# Mutations at the interface of a nanobody designed against esterase FUS5

The starting design is a 114-residue nanobody modelled against esterase FUS5 from Apioideae, of which the sequence here may be a single domain.

Target: MKKSKVLCLHGGTSSAAHFKEQLQIWPSNVLEEMDLVFLDGPFLIDNIKVPTFRWYDTQDATKLDSTFNQSIAYIEETMAKLGPFDGVLGFSQGACIAAALPGMQAQH

Starting design: QVQLVETGGGLVQPGGSLRLSCTASGFSLSTYNVTWYRQAPGKQRELVAVIGVIDGKTNYTDSVRGRFTISRDNTKNMVYLQMNSLKPEDTAVYYCNVLADLSWGQGTQVTVSS

All structures and binding changes come from computer prediction rather than laboratory measurement. Numbering is sequential along each chain and follows no antibody scheme.

The binder uses all three complementarity-determining regions (CDRs). In CDR1, Tyr32 rests against target helix residues Tyr74 and Thr78, while Asn33 meets target Gly41 and Phe53. CDR2 and nearby framework residues lie along the target loop from Pro42 to Pro51. In CDR3, Leu99 contacts target strand residue Leu39, and Asp101 pairs with target Lys20. Each round mutates the working design, meaning the best design so far.

## Round 1: N59I

N59I, in CDR2, is predicted to leave binding about the same. Asn59 hydrogen-bonds to the backbone of target Ile48, whereas isoleucine lies against target Leu44, Asp46 and Pro51. The added packing may simply offset the lost bond, and Asn59 stays.

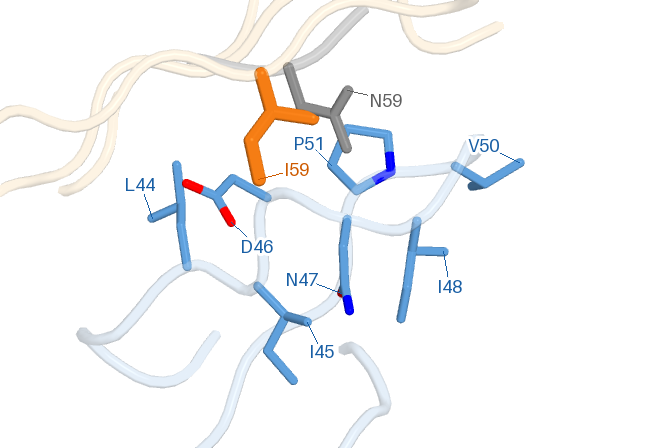
N59I beside target Leu44, Asp46, Ile48 and Pro51, with the old side chain gray, the new one orange and target residues blue. Here and below, any dashes link polar atoms that lie close in one sampled model; the text follows the consensus of the predictions, so the two can differ.

## Round 2: G52D

The CDR2 mutation G52D is predicted to impair binding and is discarded. Gly52 only grazes target Leu44, and the aspartate variant cannot be placed reliably on the target. There may be little room for a charged side chain beside this nonpolar stretch of loop.

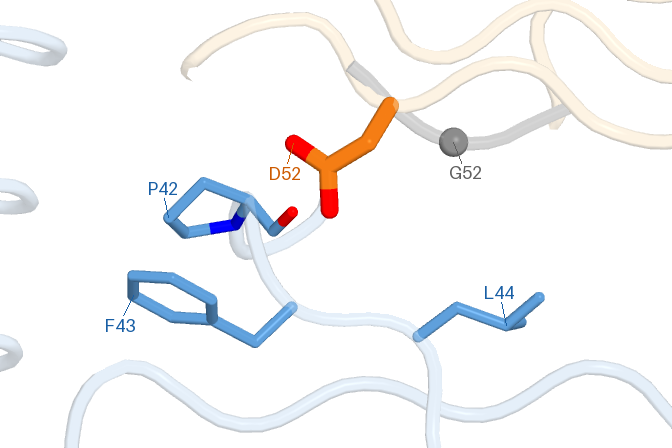
G52D with target Pro42, Phe43 and Leu44.

## Round 3: D101N

Predicted binding hardly changes with D101N in CDR3, so Asp101 remains. The neutral amide gives up the salt bridge to target Lys20 and only brushes target Leu36, Val37 and Phe38. This suggests that the charge pair contributes little overall.

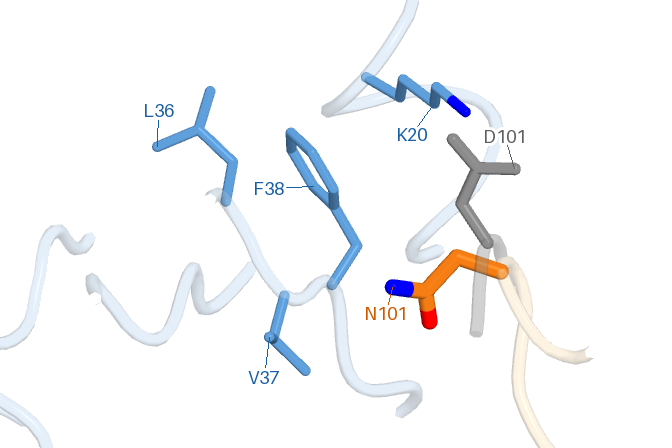
D101N with target Lys20, Leu36, Val37 and Phe38.

## Round 4: L99Q

L99Q, also in CDR3, has little predicted effect and is not retained. Leucine's contact with target Leu39 gives way to one between glutamine and target Asp40. Elsewhere, binder Lys57 gains a salt bridge to target Asp46 and binder Tyr32 loses contact with target Thr78, changes that may cancel.

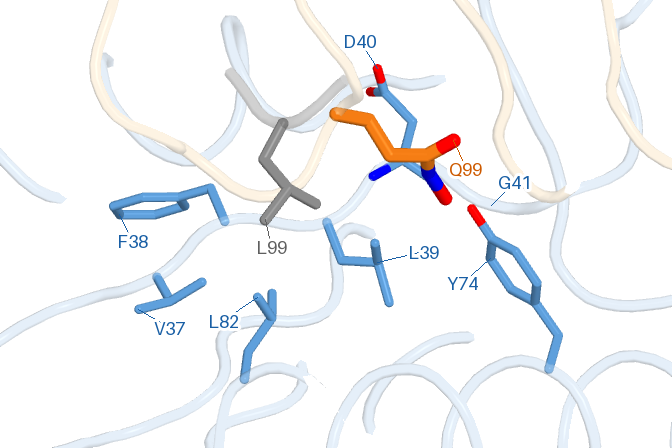
L99Q near target Leu39, Asp40 and Leu82.

## Round 5: L99Y

With L99Y, binding is predicted to stay much as it is. Although larger than leucine, tyrosine only skims target Phe38 and Leu39, where leucine sits against Leu39. The extra bulk apparently finds no useful surface, and the working design is unchanged.

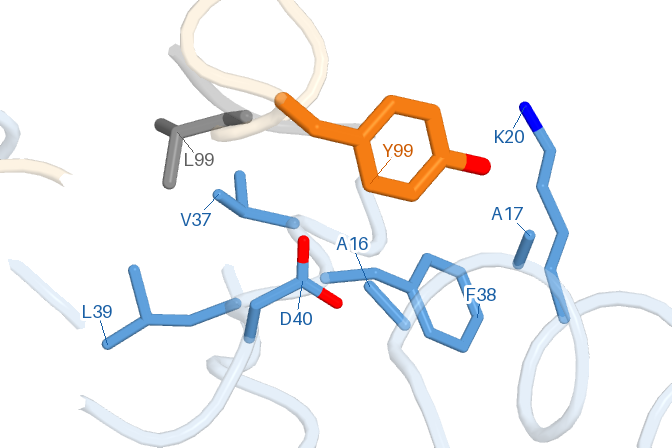
L99Y near target Lys20, Phe38 and Leu39.

## Round 6: Y32W

Y32W, in CDR1, is predicted to improve binding and enters the working design. Tryptophan keeps tyrosine's contacts with target Tyr74 and Thr78, extends to Lys81 and Leu82, and hydrogen-bonds to Thr78. Binder Thr31 also gains contact with target Glu77. The indole probably suits this helix face because it offers both a broad nonpolar surface and a hydrogen-bond donor.

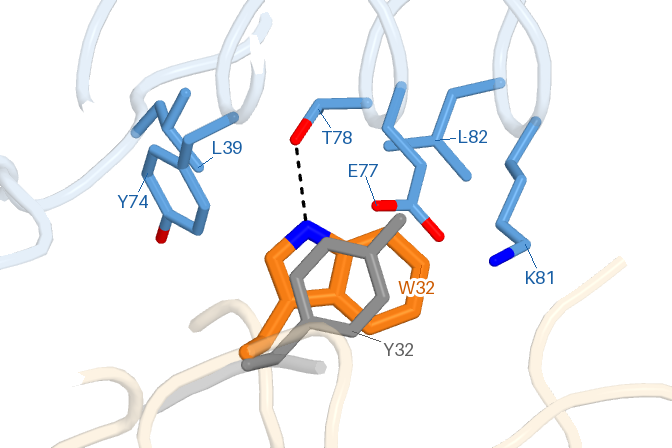
Y32W with target Tyr74, Thr78, Lys81 and Leu82.

## Round 7: T31F

Adding T31F in CDR1 makes no appreciable difference to predicted binding, and Thr31 is kept. Threonine touches target Glu77 and hydrogen-bonds to Lys81, while phenylalanine spreads over target Tyr74, Glu77, Thr78 and Lys81. Binder Trp32, however, loses its contacts with Tyr74 and Lys81 and its bond to Thr78. The two rings seem to compete for one surface.

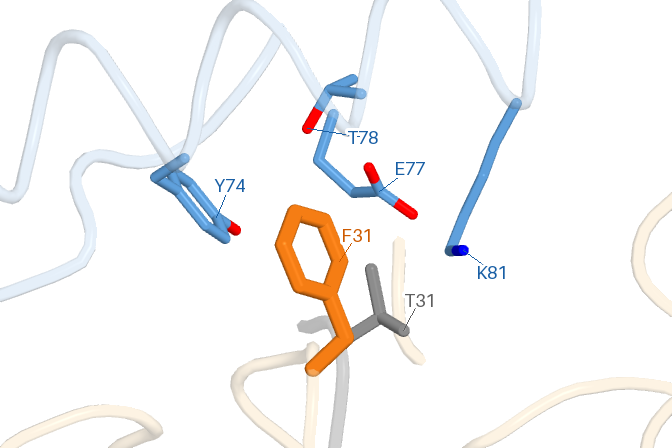
T31F with target Tyr74, Glu77, Thr78 and Lys81.

## Round 8: W32R

W32R is predicted to impair binding, so Trp32 stays in CDR1. Arginine preserves the contact with target Tyr74 and the hydrogen bond to Thr78, and adds a salt bridge to Glu77, but no longer covers Lys81 or Leu82. Broad coverage of the helix appears to matter more than a charge pair.

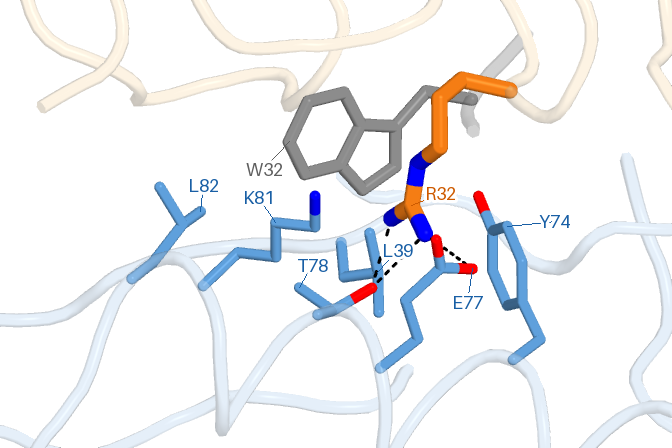
W32R with target Tyr74, Glu77, Thr78, Lys81 and Leu82.

## Round 9: K57P

In CDR2, K57P is predicted to impair binding severely and is rejected. Lys57 lies against target Leu44, whereas the proline variant has no dependable bound arrangement. Proline restricts the backbone and removes its amide hydrogen, so it may distort CDR2.

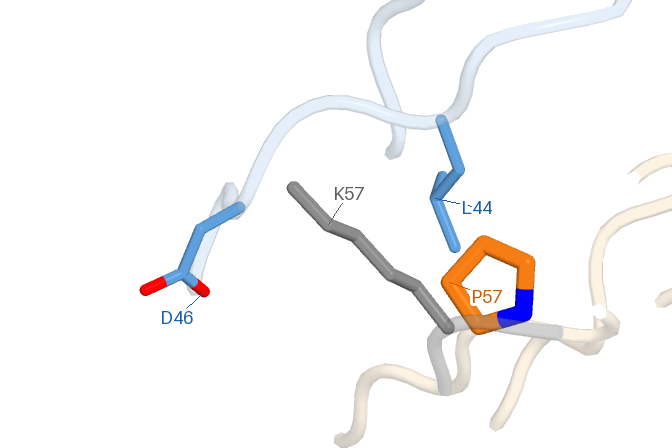
K57P beside target Leu44 and Asp46.

## Round 10: N33T

The CDR1 mutation N33T is predicted to impair binding greatly and is dropped. Asn33 hydrogen-bonds to the backbone of target Gly41 and rests against Phe53. With threonine, the complex is too uncertain for contacts to be read. Its shorter, branched side chain may be unable to reach that backbone.

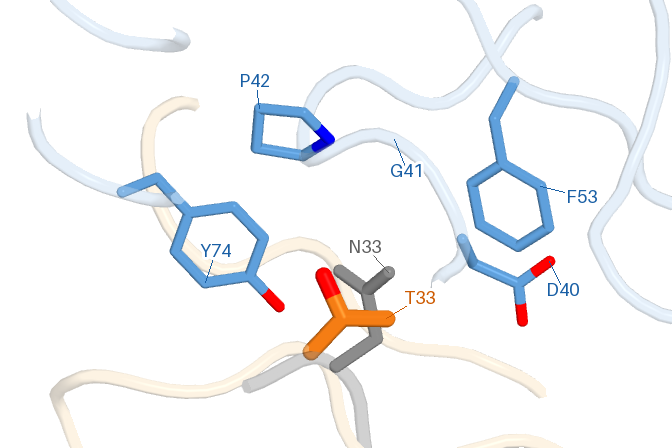
N33T with target Gly41, Pro42 and Phe53.

## Round 11: T58V

T58V, in CDR2, is predicted to be roughly neutral and is not carried forward. Threonine makes only glancing contact with target Leu44 and Asp46, and valine with Leu44 alone, consistent with a peripheral position. Binder Val53 also loses contact with target Tyr74, at no evident cost.

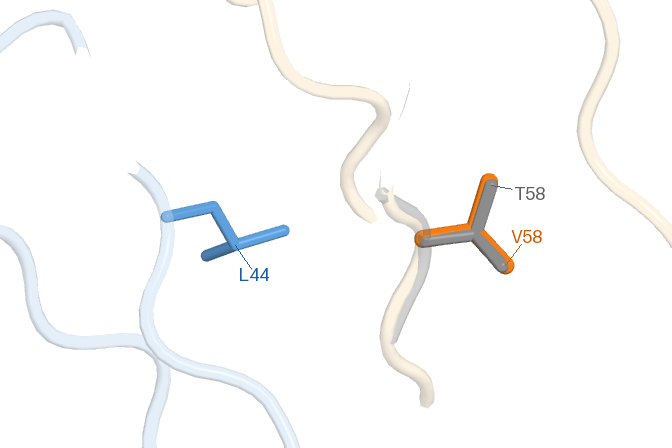
T58V beside target Leu44.

## Round 12: N33R

N33R is predicted to impair binding sharply, and the working design keeps Asn33. No trustworthy placement emerges to show what replaces asparagine's contacts with target Gly41 and Phe53. A long, charged side chain plausibly fits poorly so close to the target backbone.

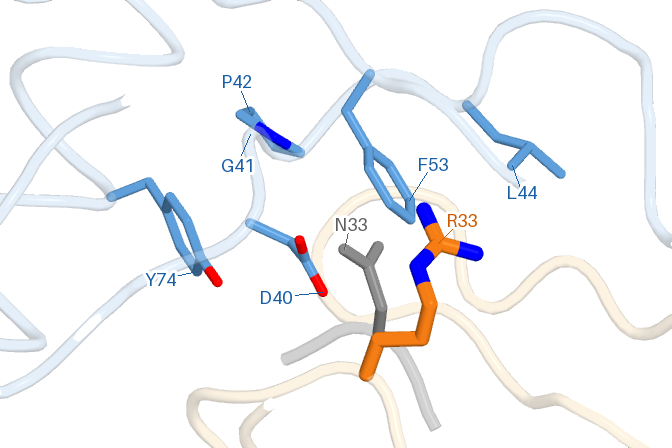
N33R with target Asp40, Gly41, Leu44 and Phe53.

## Round 13: N33D

A large impairment of binding is predicted for N33D, which is set aside. The variant cannot be positioned with confidence, even though aspartate nearly matches asparagine in shape. Aspartate lacks the amide donor that may bond to target Gly41, and its charge could be unwelcome near target Asp40.

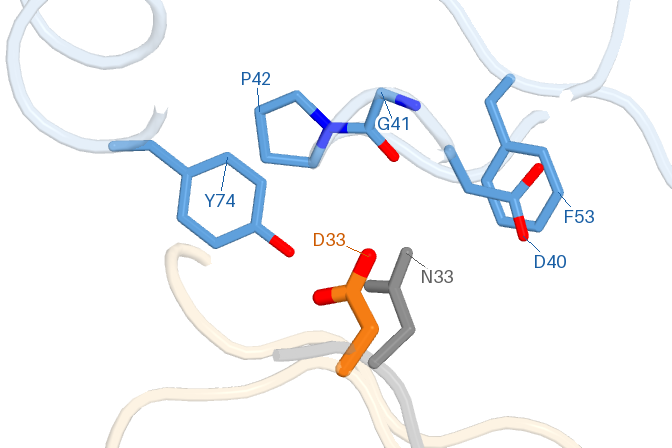
N33D with target Asp40, Gly41 and Phe53.

## Round 14: N59H

N59H is predicted to improve binding and joins Y32W in the working design. Before the mutation, this CDR2 asparagine bonds to the backbone of target Asn47; histidine instead settles against target Val50 and Pro51. A flat, polar ring may suit this loop. Packing alone is an incomplete explanation, since isoleucine also reaches Pro51 in the starting design without benefit.

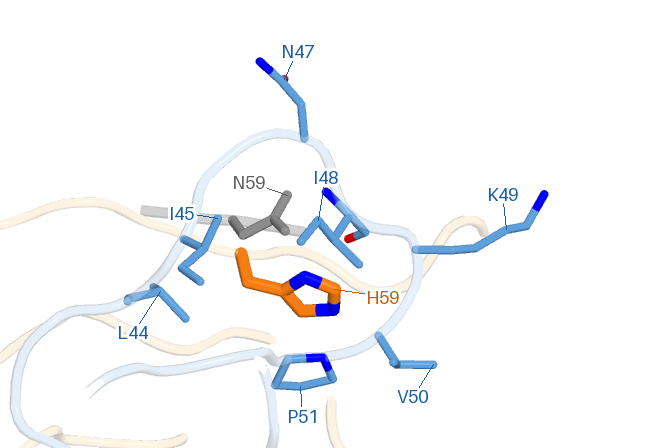
N59H with target Leu44, Asn47, Val50 and Pro51.

## Round 15: V50I

Predicted binding is essentially unaltered by V50I in the binder's CDR2, so valine stays. Both side chains contact target Leu44 and Pro51. The extra carbon appears to be tolerated without reaching anything new.

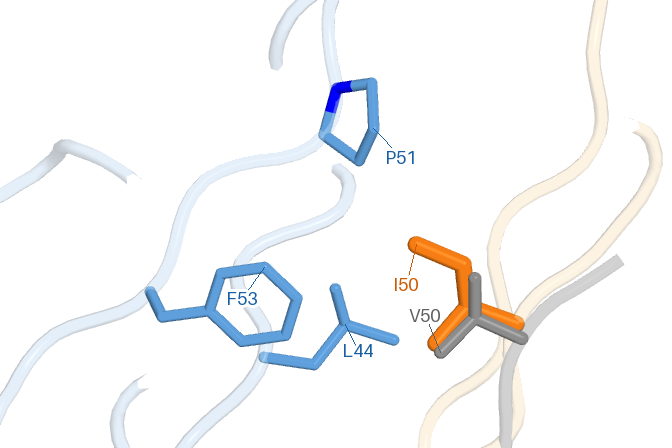
Binder mutation V50I with target Leu44, Pro51 and Phe53.

## Round 16: L99V

The CDR3 mutation L99V is predicted to improve binding and is adopted. Leucine at this stage touches target Leu39 and Leu82, and valine keeps only Leu82. Binder Val53 and Ile54 also lose contact with target Tyr74 and Gln70, respectively. These losses do not explain the gain, although a compact side chain might let the binder seat more comfortably.

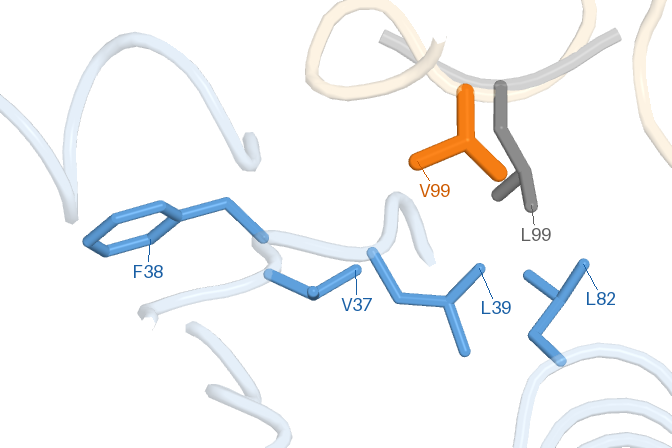
L99V with target Val37, Phe38, Leu39 and Leu82.

## Round 17: N33A

N33A is predicted to impair binding heavily and is not kept. Alanine loses the hydrogen bond to target Gly41 and scarcely reaches Phe53, while binder Thr31 loses its bond to target Lys81. Binder Val53 and Ile54 regain target Tyr74 and Gln70 without making up the deficit. Together with the threonine, arginine and aspartate variants, this suggests that the site needs both the reach and the neutral amide of asparagine.

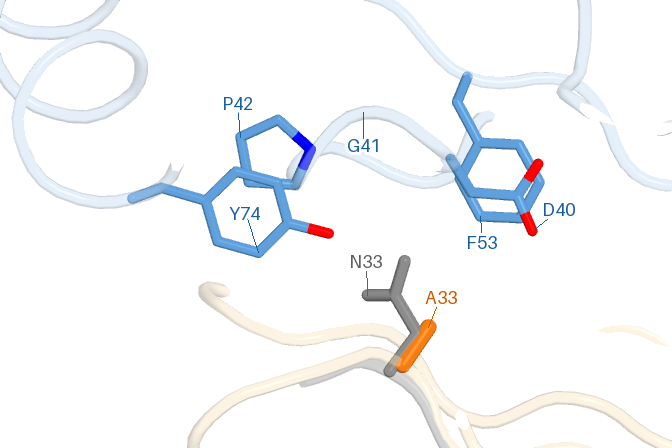
N33A with target Gly41, Phe53 and Tyr74.

## The final design: Y32W+N59H+L99V

The best design overall carries Y32W+N59H+L99V. It is predicted to bind far better than the starting design, although confidence in its modelled interface is moderate.

Final design: QVQLVETGGGLVQPGGSLRLSCTASGFSLSTWNVTWYRQAPGKQRELVAVIGVIDGKTHYTDSVRGRFTISRDNTKNMVYLQMNSLKPEDTAVYYCNVVADLSWGQGTQVTVSS

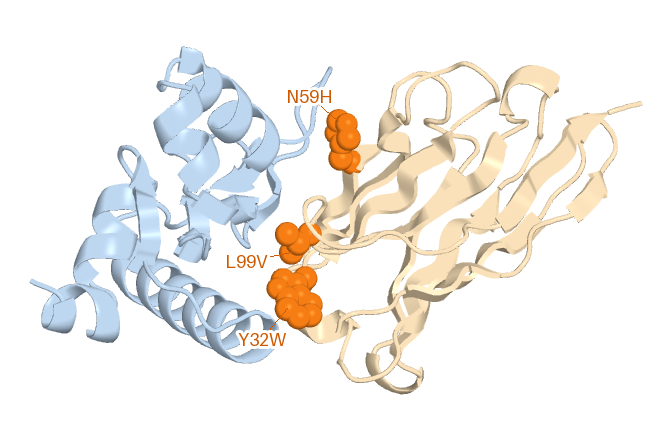
The whole final complex, with the target pale blue, the binder pale orange and the side chains of Y32W+N59H+L99V as orange spheres.

## What this target wants from a binder

The predictions favor an interface anchored by CDR1. Binder position 33 calls for asparagine, bonded to the backbone of target Gly41 and resting against Phe53. Position 32 does best with tryptophan, which spans target Tyr74, Lys81 and Leu82 and hydrogen-bonds to Thr78.

Along the target loop, nonpolar binder residues at 47, 50, 53 and 54 cover target Pro42, Phe43, Leu44 and Pro51. Histidine is favored at binder position 59, where in the final model it contacts target Leu44, Val50 and Pro51 and hydrogen-bonds to Asp46. In CDR3, a compact valine at 99 is preferred beside target Leu82.

The predictions argue against replacing binder Asn33, and against proline at 57, aspartate at 52 or arginine at 32. Extra bulk at 31, 50 or 99 brings no predicted gain, and a new contact or salt bridge is best weighed against the interactions it displaces.